The target is a DinB-like domain-containing protein from a candidate division Zixibacteria bacterium.

Target sequence: MEAFMECKEFLKEMLESNHDTVKRLIDDIGEEESMRHDYEFCNHIRWQTGHLIDSARIMLKLLGKEEDIPEEWSKIFGYKSKIYDNASLYPSMSILKEKLYFFYNQMITAIDKIESEDLHKIVELGDDWKVTPLEGINFLCRHEFYHCGQITVMRRAIGREKPFG

Starting binder: NDDSEKFKILFILYQLMQIIFFFLSNFDDVEAAKELFELFEEFLENVNFGEIDDPEELEREMEKLFDKIEDIIYKR

Structure prediction before any mutation:
Amino acid sequence: MEAFMECKEFLKEMLESNHDTVKRLIDDIGEEESMRHDYEFCNHIRWQTGHLIDSARIMLKLLGKEEDIPEEWSKIFGYKSKIYDNASLYPSMSILKEKLYFFYNQMITAIDKIESEDLHKIVELGDDWKVTPLEGINFLCRHEFYHCGQITVMRRAIGREKPFG
Amino acid sequence: NDDSEKFKILFILYQLMQIIFFFLSNFDDVEAAKELFELFEEFLENVNFGEIDDPEELEREMEKLFDKIEDIIYKR
């Protein structure tokens, strides 16, 4: 029982830390800056933001919340999606930030409401992916930091200073 | 118990990703950043979802990782 309460508190702290980090990295990024693609090994920030929305949707599903995104977003932001340099093929950065921040708020509500025992019950995500919320959210939060790393590389390429000294 | 050990490993893995993010955020050389990114991507895939289920094994893998980070940064 106490272990379940620790896991729930731990996951909430992870989510809050990740959300704060992502917001610090993208809030000041404008429309043109988000399309900068200076290094082939790093996707532009517009794509990164959309990819984080797709990841956030999966985290919400693990927490018992079904949230929809436009079907075309899954194609342009999903796993193994092609990167386009044409800004007109993507939603605006403003729209993407609004959606991502909305999903972040929904996650905090969802983690507060989920039963601690349910954090240990397997959820089927499709495509043979079966995972508990505890393990799945931990993985997706780590994956989110991985993409934060890509975002910081692109921030430096467009002229921003090191974010953490 | 198994749940307690798994929880400790998950916590350590998350803290490690924060450290990896810090190294990527403070690069001075694009080729070093590219090498760090490839290293961290491989590490994330390999230590995912309980491939390391023993805290002592995790500690050994972390030491190997930091040795590789040092090589990438200080061979420049």

Nothing here comes from a binding experiment: every structure and every effect is a prediction.

## Mutant 1: S25D

Problem: If the binder carries S25D, does its predicted binding get stronger?

Solution: No, it is predicted to weaken. S25, in the binder's first helix, rests against target T152, P163 and F164. Aspartate forms hydrogen bonds with target T152 and R156 but leaves the proline and phenylalanine. A charge probably suits this largely nonpolar spot poorly. The starting binder remains the working design.

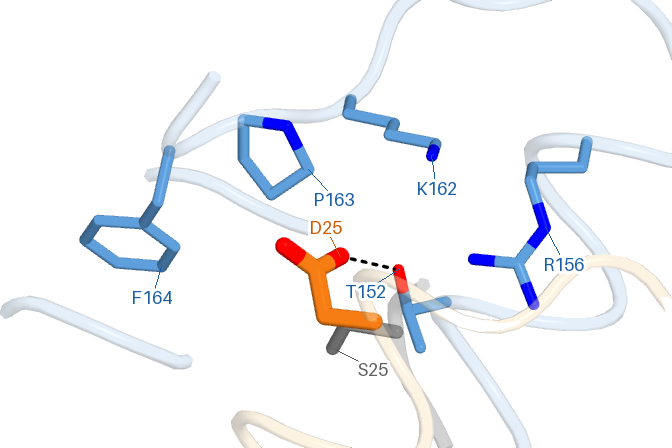
S25D near target T152, R156, P163 and F164, with the old side chain gray, the new one orange and target residues blue. Only one of the repeated predictions is pictured each time, with dashes for its possible hydrogen bonds; the text counts only contacts that most of the models share.

## Mutant 2: F7Y/L10E

Problem: True or false: F7Y/L10E weakens predicted binding.

Solution: True, and by a large margin. Early in the first helix, binder F7 touches target C7 and F10, while binder L10 lies against target L134 and N138. The mutant cannot be placed reliably on the target. Adding a hydroxyl and a charge to a greasy patch may be responsible, though their effects cannot be separated. Neither is kept.

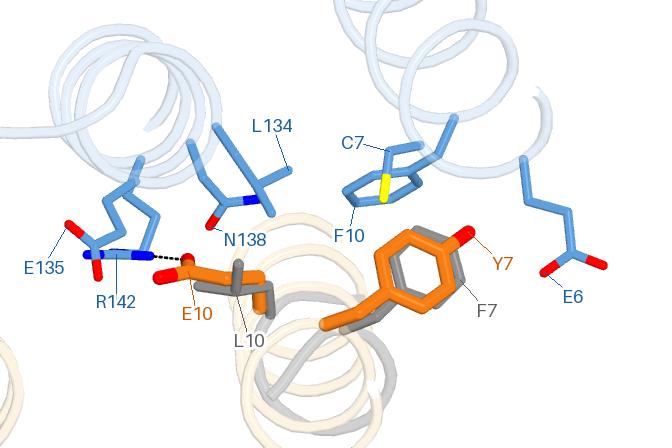
F7Y/L10E with target C7, F10, L134 and N138.

## Mutant 3: Y14V

Problem: Suppose we are considering ordering Y14V. Is it expected to bind better or worse than the working design?

Solution: Far worse; predicted binding drops sharply. Midway along the first helix, binder Y14 lays its ring against target M14, N18, C141 and F145, and hydrogen-bonds to N18 and the M14 backbone. No trustworthy complex emerges with valine, which presumably lacks the reach and polar tip for this job. Tyrosine stays.

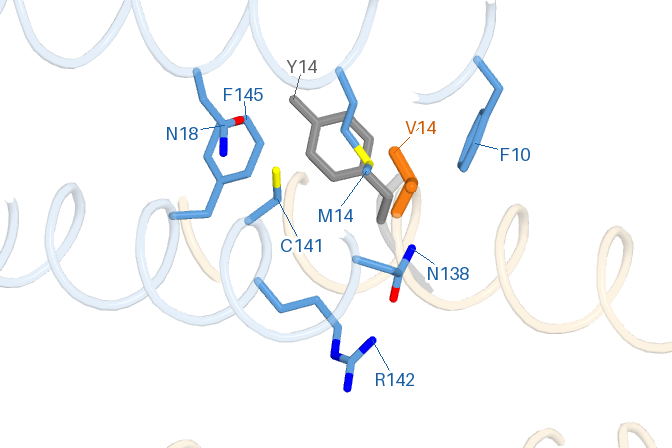
Y14V among target M14, N18, C141 and F145.

## Mutant 4: L13V

Problem: Is L13V predicted to be affinity-enhancing, affinity-reducing or affinity-neutral?

Solution: Strongly affinity-reducing, in the prediction. Binder L13, in the first helix, leans on target R142, and with valine the binder's placement becomes uncertain. Valine is shorter and less suited to helices, which may matter, but so modest a contact hardly explains the size of the loss. Leucine stays.

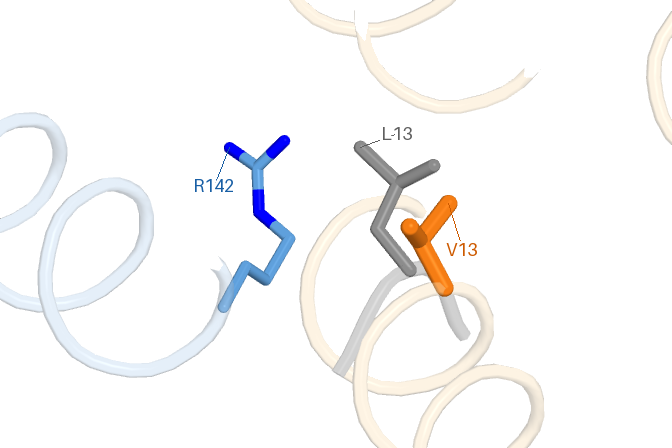
L13V beside target R142.

## Mutant 5: F7L/S25A

Problem: Is the computed effect of F7L/S25A on affinity positive, negative or null?

Solution: Positive. Binder L7 keeps the phenylalanine's contacts with target C7 and F10 and adds E6 and L134. Binder A25 meets target T152, P163 and F164, just as serine did. Flexible leucine may fit its patch better, and alanine may favor the helix while sparing a hydroxyl from burial, but neither can claim the credit alone. Both enter the working design.

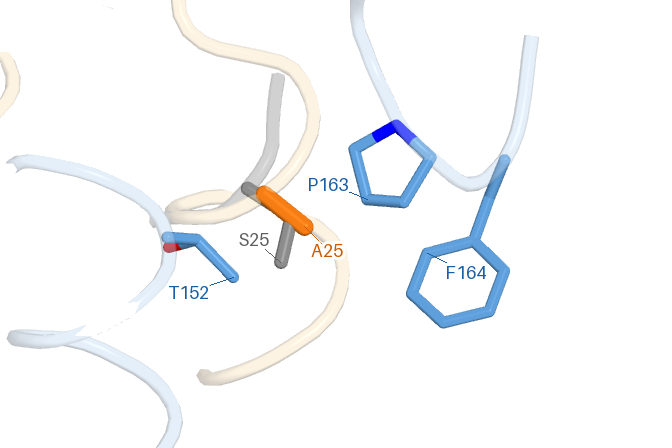
S25A against target T152, P163 and F164.

## Mutant 6: K6N/N26W

Problem: Would K6N/N26W strengthen the binder's modelled hold on the target?

Solution: No, predicted binding becomes much weaker. These residues sit at opposite ends of the first helix: binder K6 forms a salt bridge with target E135, and binder N26 made a backbone hydrogen bond to target K162 in the starting design. The mutant has no dependable bound arrangement. Losing the charge or accommodating tryptophan's bulk could each be costly. Both mutations are dropped.

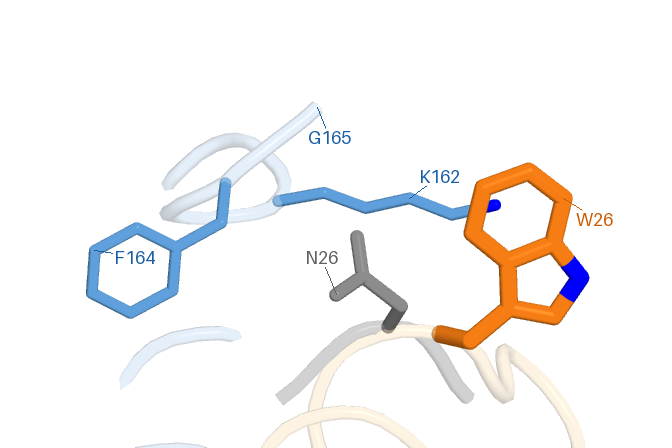
N26W near target K162, F164 and G165.

## Mutant 7: A25I

Problem: True or false: A25I makes this a weaker binder in the prediction.

Solution: True; the predicted loss is large. Isoleucine still touches target T152 and F164 but gives up P163. Other contacts shift too: binder F21 leaves target T152, binder L44 leaves target Y146, and binder F37 gains target F41, G149 and V153. This suggests that a bulky, branched residue at 25 nudges the binder out of place. Alanine is retained.

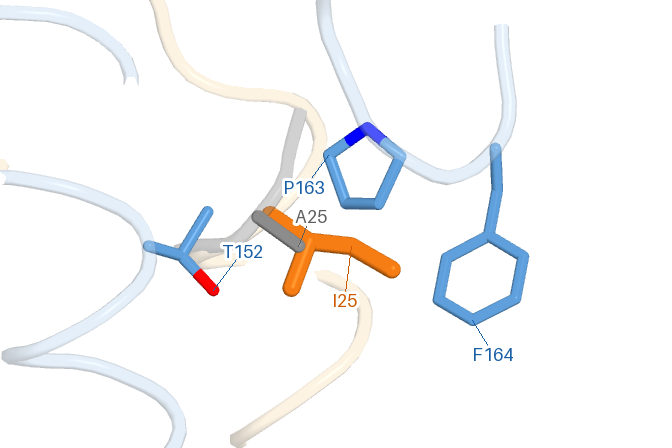
A25I with target T152, P163 and F164.

## Mutant 8: L13V

Problem: Would L13V, now made alongside L7 and A25, be expected to bind better or worse than the working design?

Solution: Far worse again, by prediction. This time the complex can be modelled, and binder V13 touches target R142 just as leucine does. The contacts leave the loss unexplained, but its appearance in both backgrounds argues for keeping leucine.

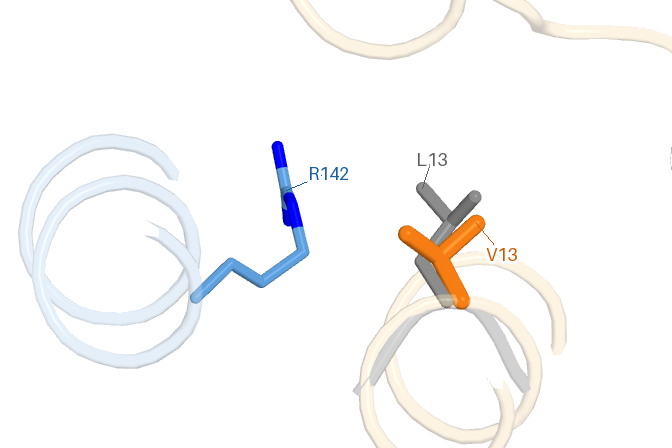
L13V next to target R142.

## Mutant 9: K34R/D53K

Problem: How should we categorise the predicted effect of K34R/D53K: enhancing, reducing or neutral for affinity?

Solution: It is computed to be about neutral. In the second helix, binder R34 lies against target F41 as lysine did. Binder position 53, in a loop, makes no lasting target contact with either charge. Binder F37 trades target Y146 for F41, C42 and G149, and binder L7 loses target L134, with little net effect. The working design is unchanged.

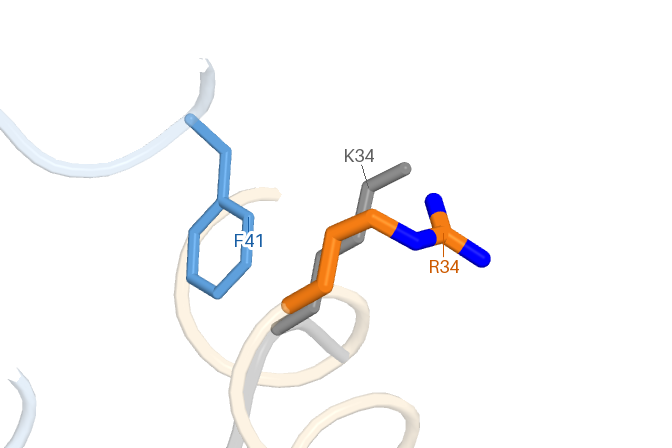
K34R beside target F41.

## Mutant 10: F37L

Problem: Does F37L have a positive, negative or null effect on predicted affinity?

Solution: A positive one. In the working design, F37 of the second helix touches target Y146 and Q150. Leucine keeps Q150 and exchanges Y146 for target F41 and G149. A smaller, more flexible hydrophobe plausibly settles closer to the surface that the target's glycine leaves open. F37L joins the working design.

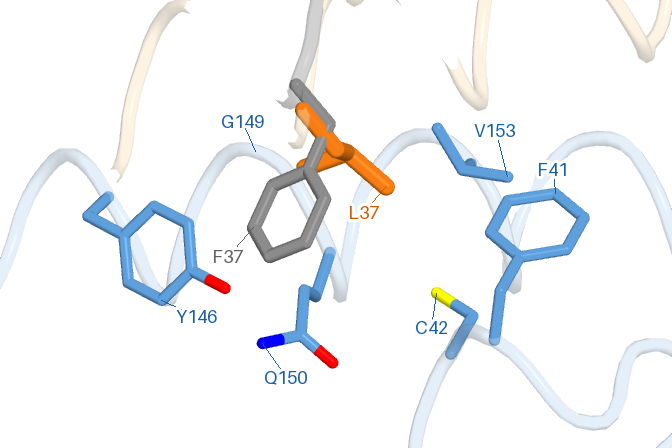
F37L among target F41, Y146, G149 and Q150.

## Mutant 11: L10R/L13F

Problem: If the binder carries L10R/L13F, does computed binding strengthen?

Solution: No, it is predicted to weaken instead. Binder R10 still touches target N138 but loses the backbone hydrogen bond to it, along with leucine's contacts to target F10 and L134. Binder F13 leaves target R142, and binder K6 loses its salt bridge to target E135. New contacts from binder S4, K8 and F11 apparently cannot compensate. The blame cannot be divided, and both leucines stay.

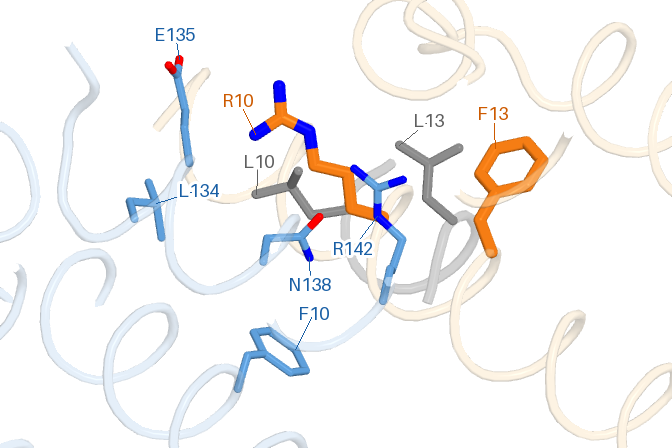
L10R/L13F with target F10, L134, E135, N138 and R142.

## Mutant 12: F11K/F27A

Problem: True or false: F11K/F27A lowers predicted affinity.

Solution: False; predicted binding barely shifts. In the first helix, binder K11 preserves the contact with target F10 and adds a salt bridge to target E6. In the loop after that helix, binder A27 loses the ring's packing against target V153 and R156 but keeps the backbone hydrogen bond to R156. Either both rings are dispensable or gains offset losses. The mutant is not adopted.

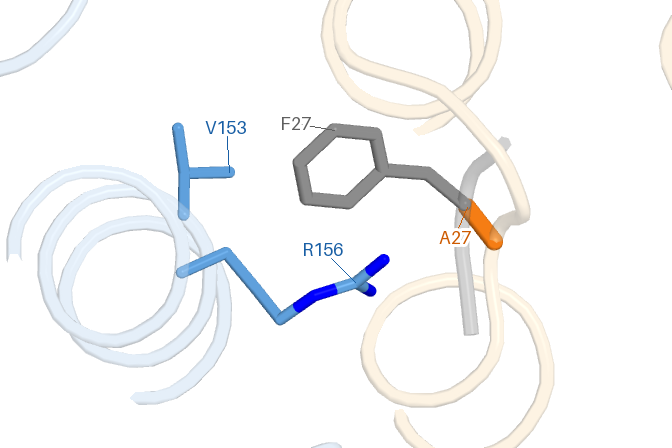
F27A near target V153 and R156.

## Mutant 13: Y14F/A25V

Problem: Before ordering Y14F/A25V, should we expect better or worse binding than from the working design?

Solution: Worse; modelled binding drops. Binder F14 retains most of the ring contacts, but loses target R142 and the hydrogen bonds that tyrosine now makes to target S17, N18 and the M14 backbone. Binder V25 loses target F164, as does binder F21. The missing hydroxyl, crowding at 25, or both could be responsible. Neither mutation is carried forward.

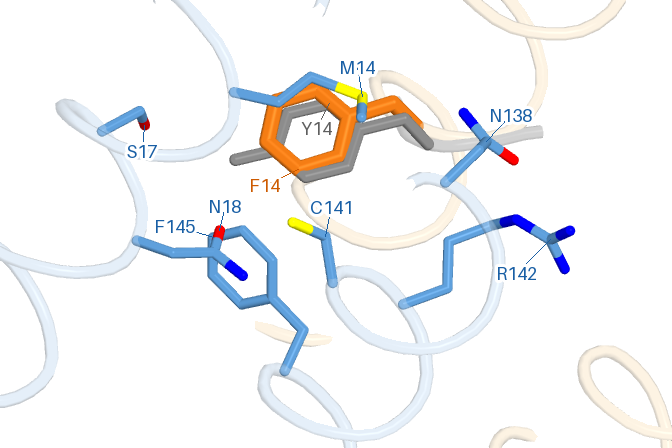
Y14F among target M14, S17, N18, R142 and F145.

## Mutant 14: Y14T/L24H

Problem: By prediction, does Y14T/L24H enhance affinity, reduce it or leave it alone?

Solution: It greatly reduces predicted affinity. Binder T14 touches target M14 and hydrogen-bonds to target N138, abandoning tyrosine's other partners. Late in the first helix, binder H24 keeps leucine's contact with target G149 and adds a hydrogen bond to its backbone. Given Y14V, losing the ring is the likelier cause, though histidine may contribute. Both are discarded.

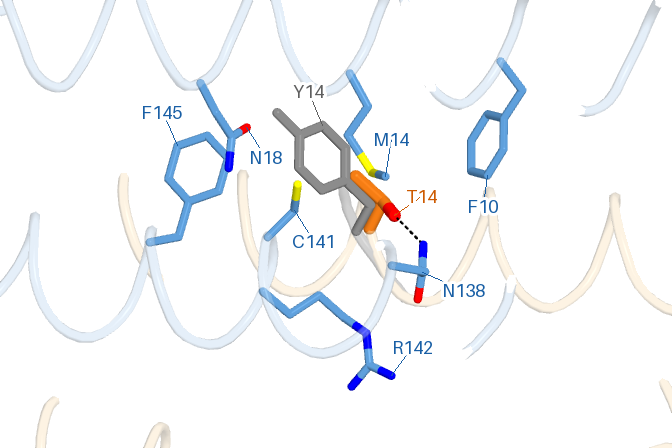
Y14T with target M14, N18, N138, C141 and F145.

## Mutant 15: D28N/E41Y

Problem: Is the modelled effect of D28N/E41Y on affinity positive, negative or null?

Solution: Strongly negative. In the loop between the first two helices, binder N28 loses aspartate's salt bridge to target K162. In the second helix, binder Y41 touches target Y146 as glutamate did, with no new partner. Binder L7 also loses target E6, and binder A25 loses target F164. The broken salt bridge is a plausible cause, but it is not tested alone. Neither mutation is kept.

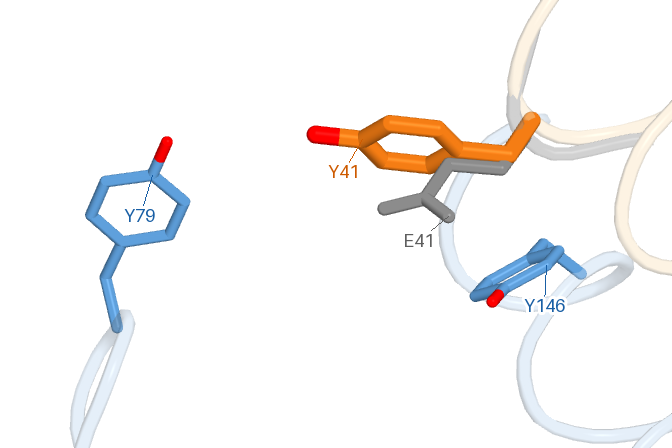
E41Y near target Y79 and Y146.

## What the target wants

The best design carries F7L/S25A/F37L and is predicted to bind far better than the starting binder, with a confidently modelled interface.

Final binder: NDDSEKLKILFILYQLMQIIFFFLANFDDVEAAKELLELFEEFLENVNFGEIDDPEELEREMEKLFDKIEDIIYKR

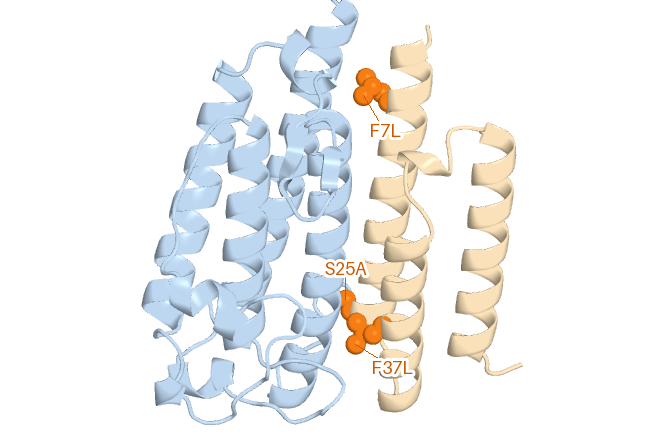
The final complex, with the target pale blue, the binder pale orange and side chains that differ from the start as orange spheres.

The predictions favor a first helix built around binder Y14, whose ring fits between target M14 and F145 while its hydroxyl reaches toward S17 and N18. Binder F21, never mutated, also makes broad contact, spanning target L25, F145, G149 and F164. They favor leucine at binder 7 and 10, facing target F10 and L134; at 13, against target R142; and at 37, over target F41 and G149. Binder position 25 does best with small, nonpolar alanine beside target T152, P163 and F164.

At the edges, the models support keeping binder K6 paired with target E135 and binder D28 with target K162, although each was changed only alongside another mutation. Binder positions 11, 27, 34 and 53 appear more tolerant, in the pairs tried.

The predictions disfavor small residues at binder 14, valine at 13, charge or branching at 25, and probably charge at 10. New hydrogen bonds do not rescue the mutants that give up close nonpolar contacts.